# An antibody Fv against a Klebsiella oxytoca winged helix-turn-helix protein

The surface covered by this antibody consisted mostly of β-strands and their connecting loops, drawn from both ends of the target, a winged helix-turn-helix domain-containing protein from Klebsiella oxytoca. All structures and binding outcomes here were computed, and none was measured in an experiment.

Target sequence: MDAYNSNKDAEIYGYCIGENIEFRVCPPVLVNICTGRSIRLRPTMARLLGYFLQHARDKLISDSRIVSDVFEQYGLKCSQQRLWQAVRALKEVLSKCGFKREFIMRIRNSGFTLSDERVVTLFLRDPFDNQEG

Starting Fv: VH: EVQLVESGGGLIQPGGSLRLSCSASEFTISSYAMTWVRQAPGKGLEWVSIIYPRGITFYADSVKGRFSISRDDSRNTLYLQMNSLRAEDTAVYYCARDLGKGDHVVLPVALDIWGQGTMVTVSS VL: QSALTQPPSASGSPGQSVTISCTGTRSDVGLLNYVSWYQQHPGKAPKLIISEVKKRPSGVPARFSGSKSGNRASLTVSGLQTEDEADYYCSSNVSITLGIVFGTGTKVTVL

The predicted pose of the binder on its target:
Amino acid sequence: MDAYNSNKDAEIYGYCIGENIEFRVCPPVLVNICTGRSIRLRPTMARLLGYFLQHARDKLISDSRIVSDVFEQYGLKCSQQRLWQAVRALKEVLSKCGFKREFIMRIRNSGFTLSDERVVTLFLRDPFDNQEG
Amino acid sequence: EVQLVESGGGLIQPGGSLRLSCSASEFTISSYAMTWVRQAPGKGLEWVSIIYPRGITFYADSVKGRFSISRDDSRNTLYLQMNSLRAEDTAVYYCARDLGKGDHVVLPVALDIWGQGTMVTVSS
Amino acid sequence: QSALTQPPSASGSPGQSVTISCTGTRSDVGLLNYVSWYQQHPGKAPKLIISEVKKRPSGVPARFSGSKSGNRASLTVSGLQTEDEADYYCSSNVSITLGIVFGTGTKVTVL
Repeated sequence: MDAYNSNKDAEIYGYCIGENIEFRVCPPVLVNICTGRSIRLRPTMARLLGYFLQHARDKLISDSRIVSDVFEQYGLKCSQQRLWQAVRALKEVLSKCGFKREFIMRIRNSGFTLSDERVVTLFLRDPFDNQEG
Repeated sequence: EVQLVESGGGLIQPGGSLRLSCSASEFTISSYAMTWVRQAPGKGLEWVSIIYPRGITFYADSVKGRFSISRDDSRNTLYLQMNSLRAEDTAVYYCARDLGKGDHVVLPVALDIWGQGTMVTVSS
Repeated sequence: QSALTQPPSASGSPGQSVTISCTGTRSDVGLLNYVSWYQQHPGKAPKLIISEVKKRPSGVPARFSGSKSGNRASLTVSGLQTEDEADYYCSSNVSITLGIVFGTGTKVTVL
């Protein structure tokens, strides 16, 4: 056990996807670190990407969980057609940022799974960890 | 004393391979983010690679796919495997410790402990 | 990939003050979160002299001080001494994925 652990969980800065893509959560932006290309994400798309990345190691990310946690919890209605359109738009934004590999994969009649692409959660340091030096 | 000592440098032809070692004294390397930084003769400092306590790694673009950072916790030793070496890889290679502790992948704070470096020369 | 820009050289007589700037060149990739400064004597490894903009590690003389405003950081060496003749590098962490970015370096000469 680290003796200097704070009582609070570390705040998430973002995620690294594969070798070259960084998703930052606040403000929500997708960055290709090789090319410098950056794309600001709208709130719903940012929540959708964050949800997939939080569950990247689950065998199944069900349609109903995505609809509930990404849309309905935020006051949005989400048909299955809207879900498919949102995931398609997210794939297009990843491609525009330079991520060309298949990442979000459909599981028929069930939901989605992520490829075995590396996903690393990136954290902010608690400012108080460094003040007592 | 808290100390890092590099070894494994030398003269190598382009396309060759070397493995650098960095032995740590009086601290546990697996508790810190550990880095490699290089400095070409007469030039500035260039970050090469980092390994975090949980084993997650990142690399500078100039070395991705050719270099691999690792550590052996039982020997308290950091490694840099360098493959497909090029003339532009000629440099003194330092290992260095980030002063922050913790298990998470976080922004490095500052490199507080450095080794004295080992020279790698890539030349025909 | 951007580097932090420093003047190539600076000089002063013993007892004078020298200030070295460090300016970020790419704000669209990230923010300057932690600025540190390293001193390097010829043939020696770098030594950390300032972390987190202005913190001095134990054993670093009080004549070294740091500050930051916007994307520009400064190191000031007041009461310059002959042993302060060295190369000085700033660094910052613009993103976790890009790692540590070092400045271009400044050679300080004591006249």

HC and LC mark the antibody's heavy and light chains, each numbered sequentially. In the starting model, HC CDR3 ran along target V120, F123 and R125, HC CDR2 met target C16, R118 and V120, and the LC reached target R24, I33 and L122. A script chose the mutations, and each trial was compared with the parent sequence, the best design up to that point.

## The LC loops at target I33, L122 and L124

Trial 1 combined LC I96P and LC T97F in CDR3, where the isoleucine had rested on target L122 and the threonine on target I33. Predicted affinity rose, and both mutations were kept. In a shifted pose, LC P96 touched target C16 as well as L122, while LC F97 spread across target C16, G18, E19, N20 and I33. The ring probably covered surface beyond threonine's reach and proline may have stiffened the loop, but their contributions could not be separated.

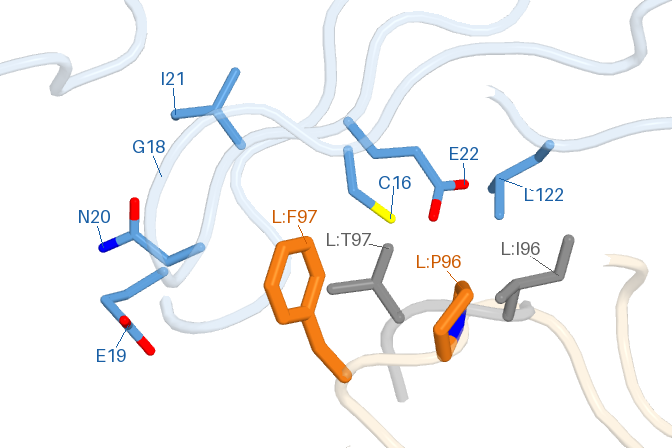
LC I96P and T97F beside target C16, G18 to E22 and L122, with old side chains gray, new ones orange and target residues blue. Each close-up shows one of several predicted models, with close polar atoms joined by dashes; only those that persist from model to model count as bonds in the text.

Trial 2 made LC Y34F, removing the hydroxyl from a CDR1 tyrosine that only grazed target L124. The variant ranked far worse. It could not be placed on the target with confidence, which so slight a contact did not explain.

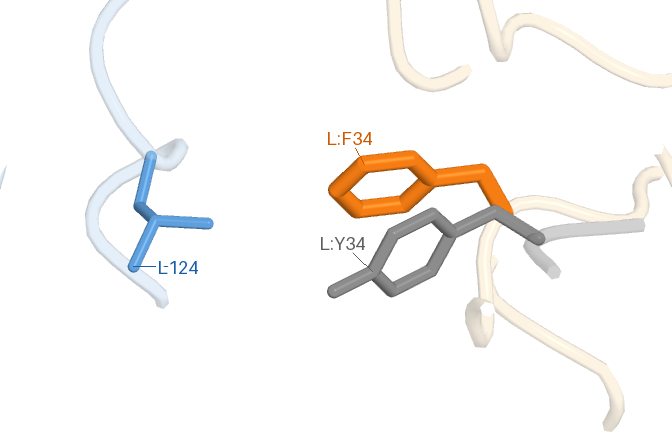
LC Y34F near target L124, laid onto the parent's pose.

Trial 3 changed that same tyrosine with LC Y34K and added LC S95R, replacing a CDR3 serine that hydrogen-bonded to target E22 and lay against I33. Predicted affinity fell sharply. The lysine still only brushed target L124, and the arginine found no stable partner. As the pose moved, HC CDR3 gained contacts with target D126 to F128, but the salt bridge from HC D98 to target R125 broke. Arginine may have been too long for the serine's site, though the lysine could also have been responsible.

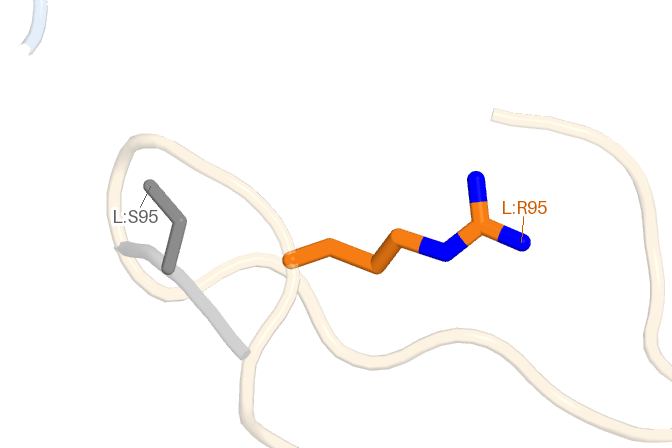
LC S95R with the old binder laid onto the new pose, and no target residue close enough to draw.

## The HC loops and the surroundings of target R125

In trial 4, HC F58L replaced a CDR2 ring that sat on target C16, and HC L99V shortened a CDR3 leucine at the fringe of target R125 and N130. This pair ranked far worse, and no reliable pose emerged. Losing the aromatic cover over target C16 was a plausible cause, but neither mutation was tested alone.

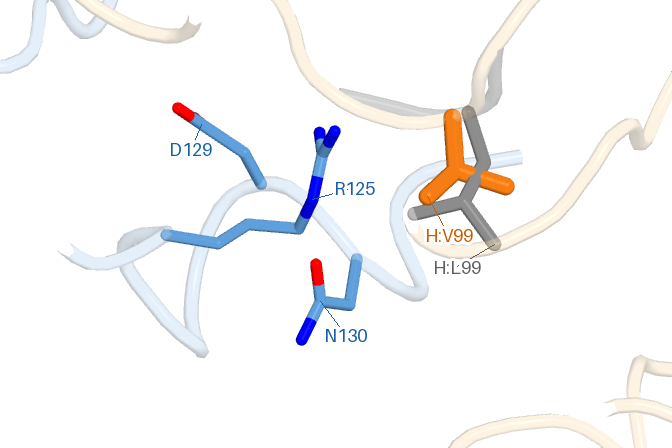
HC L99V near target R125, D129 and N130, laid onto the parent's pose.

Trial 5 paired HC L99G, at that same leucine, with HC P108E, at a CDR3 proline in marginal contact with target R125. The design ranked better and became the parent sequence. The glycine had no lasting contact, while HC E108 formed a salt bridge with target R125. HC L107 gained a backbone hydrogen bond with target F123, and HC V109 left R125. Charge pairing may have helped, as may a more flexible loop settling against the target's strand.

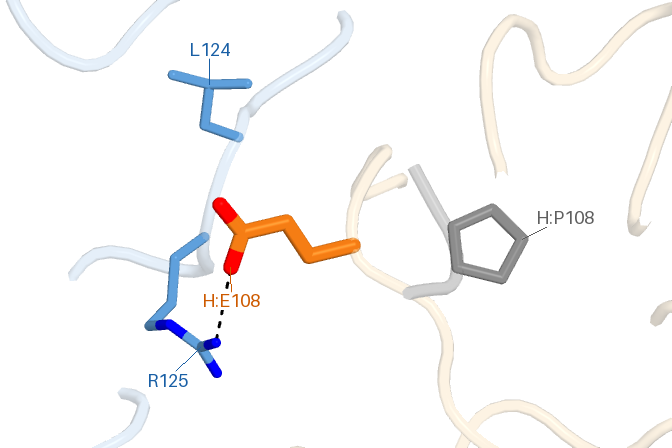
HC P108E beside target L124 and R125.

Trial 6 introduced HC G100H at a CDR3 glycine with no consistent target contact. Predicted affinity went up, and the histidine was carried forward. Its ring lay against target R125, and LC D28 gained a contact with target G36. A largely neutral imidazole can stack on arginine's flat guanidinium group, which might explain the gain from this single mutation.

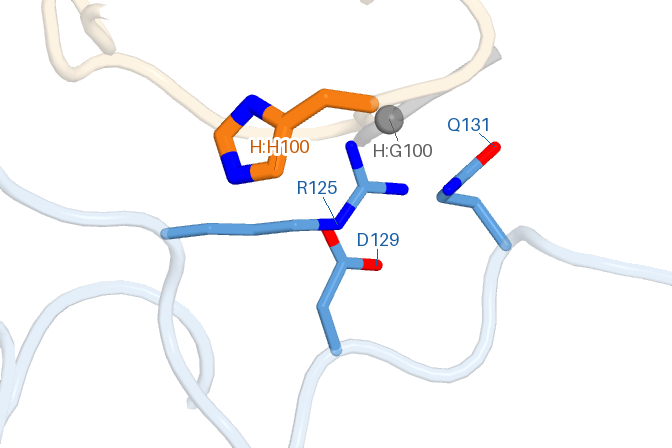
HC G100H near target R125, D129 and Q131, with the old binder laid onto the new pose.

Trial 7 exchanged that histidine on target R125 through HC H100D, alongside HC D103Y at a CDR3 aspartate that skimmed target N7. The result was a steep fall in predicted affinity. HC Y103 reached target F128, but HC D100 engaged nothing steadily. A salt bridge between LC E52 and target R125 disappeared, as did the contact of LC V29 with target I33. An acid near an arginine did not guarantee pairing, and nearby target D129 may have repelled it, although the tyrosine's role remained unknown.

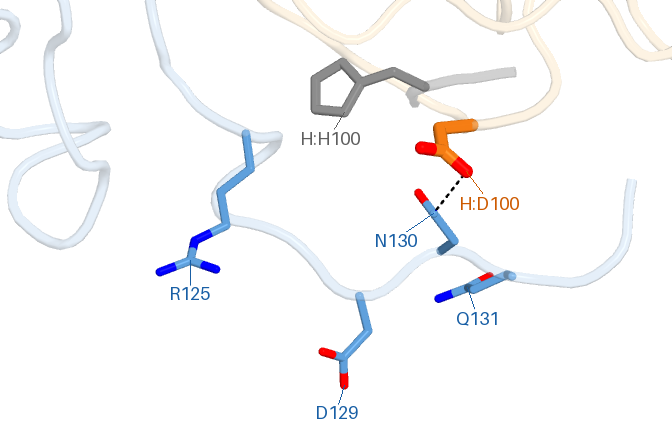
HC H100D near target R125, D129, N130 and Q131.

Trial 8 combined LC Y34F, at the edge of target L124 and R125, with LC E52G, which removed the CDR2 glutamate paired with R125. It ranked worse than the parent sequence. LC F34 settled onto target L124, but the glycine contributed no contact. HC H100 left target R125, and LC R26 and D28 lost their hold on target I33 and G36. The missing salt bridge was a likely contributor.

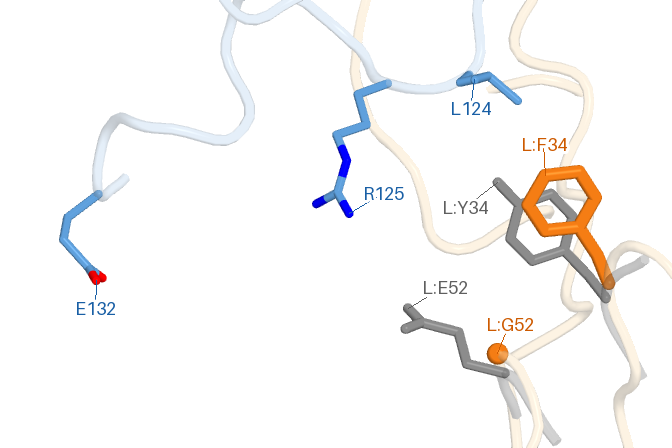
LC Y34F and E52G near target L124, R125 and E132.

## The CDR3 loops of both chains

Trial 9 enlarged two residues through HC G102L and LC F97W. The glycine had lightly touched target N7, and the phenylalanine had covered target C16, G18 to I21 and I33. The variant ranked far worse, with no trustworthy pose. Tryptophan may have overfilled the phenylalanine's site, or the HC loop may have needed a backbone shape that favors glycine.

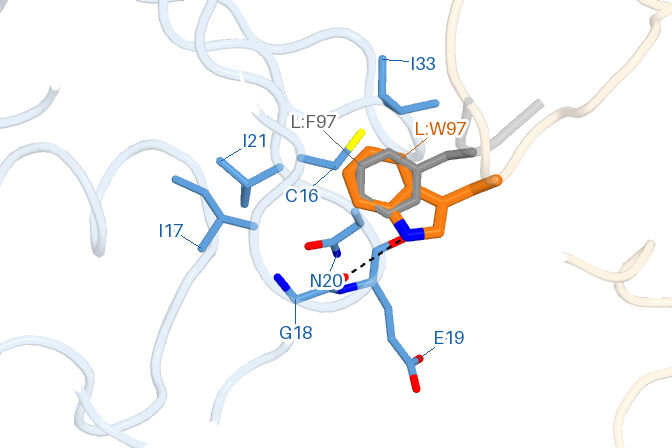
LC F97W among target C16 to I21 and I33.

Trial 10 reversed a charge with HC D103K and included LC Y34F. The old residues had only glancing contacts, the aspartate with target N7 and the tyrosine with target L124 and R125. Predicted affinity was essentially unchanged, so the parent sequence stayed. HC K103 and H104 made hydrogen bonds to target D126 involving backbone atoms, while LC F34 remained at the margin of L124. HC H100 came off target R125, so gains and losses may have cancelled.

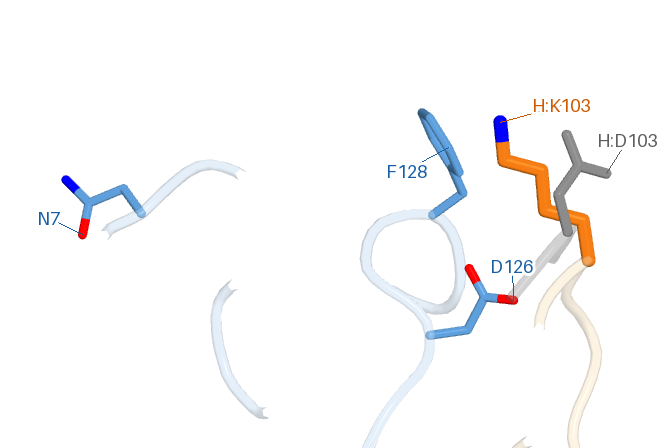
HC D103K near target N7, D126 and F128.

Trial 11 put HC G102P at the glycine beside target N7, and LC L98G at a CDR3 leucine resting on target I33. Predicted affinity dropped a long way, and the pose was too uncertain to interpret. Proline restricts the backbone, and glycine would strip hydrophobic cover from target I33. Both replacements of HC G102 had now fared badly, but each came with another suspect mutation.

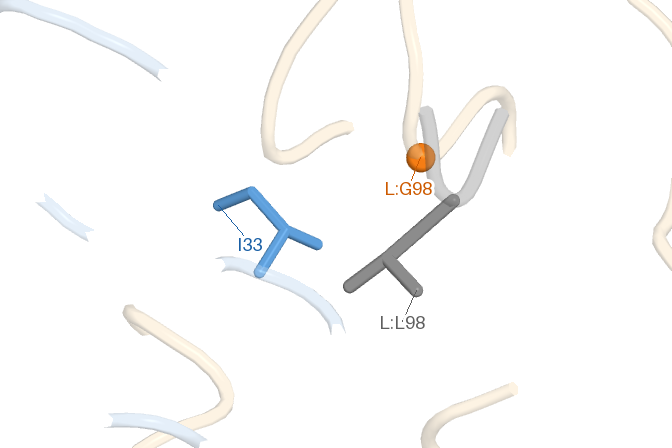
LC L98G beside target I33, laid onto the parent's pose.

Trial 12 restored the original leucine with HC G99L, where the glycine had been just within reach of target R125 and Q131. It ranked about level and was not adopted. The leucine made no steady contact, HC H104 gained target P127, and both HC H100 and E108 disengaged from target R125. Apparently neither the glycine nor those contacts with the arginine were essential.

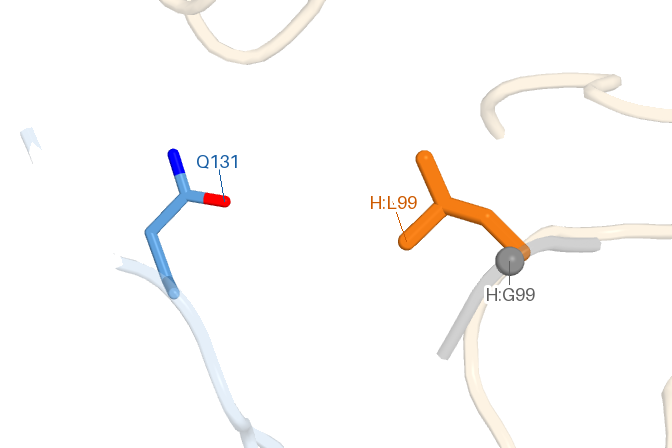
HC G99L near target Q131.

## LC CDR1 and the target strand around F123

Trial 13 tested LC R26Q with LC K55Y. The CDR1 arginine had hydrogen-bonded to the backbone of target I33, whereas the CDR2 lysine had no regular partner. Predicted affinity fell. Glutamine did not keep the bond, and the tyrosine only brushed target N130 and G133, though LC E52 gained a hydrogen bond to N130. Arginine's reach may have mattered more than these additions on the target's tail.

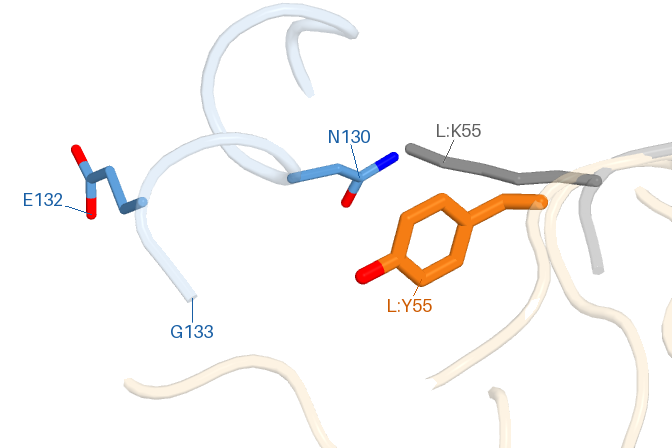
LC K55Y near target N130, E132 and G133.

Trial 14 combined LC R26N and LC L98E, changing both the arginine bonded to target I33 and the leucine lying against it. This design ranked far worse. The asparagine lost contact, while the glutamate stayed against the hydrophobic isoleucine, probably a poor setting for a charge. The pose shifted, and although HC F58 gained target V120, LC D28 and V29 lost target G36, R24 and I33. Either mutation could have loosened CDR1.

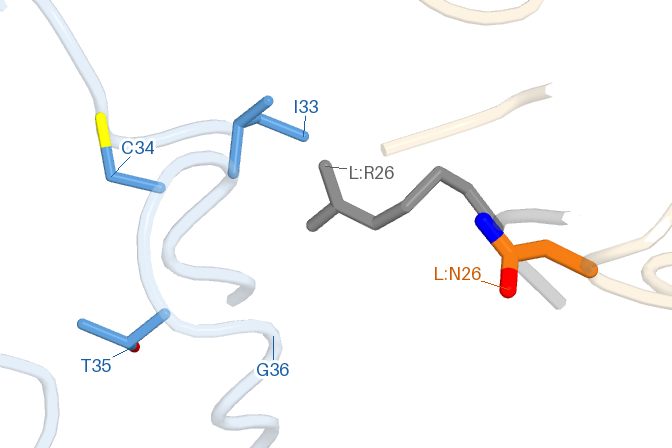
LC R26N near target I33, C34, T35 and G36.

Trial 15 brought together HC G99L and LC Y34F. The glycine had barely reached target R125 and Q131, and the tyrosine had grazed L124 and R125. Predicted affinity rose, and the pair entered the parent sequence. LC F34 packed against target L124, HC L99 had no stable contact, and the HC E108 salt bridge was lost. Since the leucine alone had been neutral, the phenylalanine made the difference here, perhaps by offering a fully nonpolar ring. That benefit depended on context, as the same mutation had ranked far worse in trial 2 and brought no net gain in trials 8 and 10.

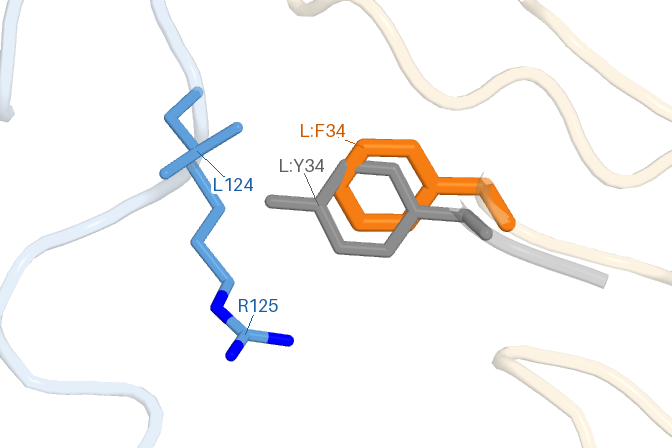
LC Y34F beside target L124 and R125.

Trial 16 made HC V106N, at a CDR3 valine lying against target R125. The variant ranked worse. The asparagine hydrogen-bonded to target S6 in a shifted pose, and LC R26, D28 and V29 lost their contacts with target I33, G36 and R24, respectively. Valine's nonpolar, strand-favoring side chain had probably helped position the whole Fv.

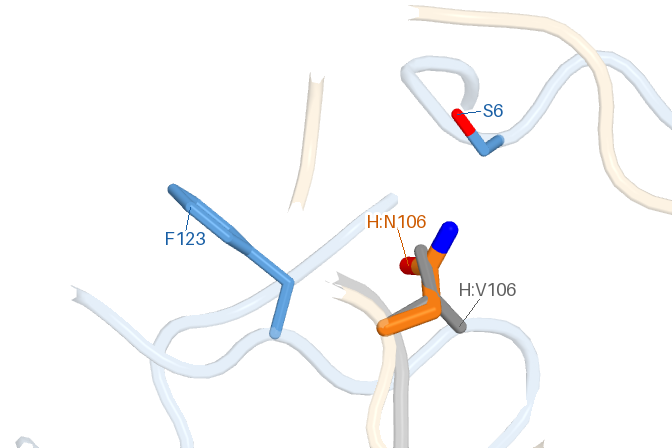
HC V106N near target S6 and F123, with the old binder laid onto the new pose.

## What this target wants from a binder

The best design came from trial 15. It carried HC G100H and P108E with LC Y34F, I96P and T97F, ranked far better than the start, and had a confidently predicted interface.

Final Fv: VH: EVQLVESGGGLIQPGGSLRLSCSASEFTISSYAMTWVRQAPGKGLEWVSIIYPRGITFYADSVKGRFSISRDDSRNTLYLQMNSLRAEDTAVYYCARDLHKGDHVVLEVALDIWGQGTMVTVSS VL: QSALTQPPSASGSPGQSVTISCTGTRSDVGLLNFVSWYQQHPGKAPKLIISEVKKRPSGVPARFSGSKSGNRASLTVSGLQTEDEADYYCSSNVSPFLGIVFGTGTKVTVL

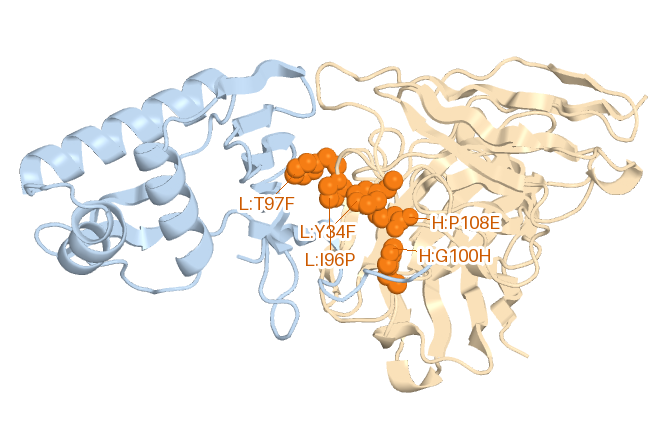
The final complex, with the target pale blue, the binder pale orange and side chains that differ from the start as orange spheres.

The predictions favored an HC CDR3 running along the target's strand, with HC V105 and L107 making backbone hydrogen bonds to target F123 and a nonpolar HC V106 against R125. Histidine beat glycine at HC 100, although neither its contact with target R125 nor the HC E108 salt bridge featured among the final model's main interactions. HC I56 and F58 supplied hydrophobic cover for target V120 and C16.

On the LC, the predictions favored P96 against target C16 and L122, with F97 spanning C16, G18 to I21 and I33. Target I33 was best served by a small LC S95, hydrophobic V29 and L98, and the long R26 reaching its backbone. LC F34 suited target L124, but only in the right background.

The predictions argued most directly against making HC V106 polar. Evidence from paired mutations also discouraged shortening LC R26, enlarging LC S95 or F97, putting glycine or a charge at LC 98, and replacing HC F58, HC G102 or LC E52. New contacts on the target's tail, from D126 onward, never came with a better ranking.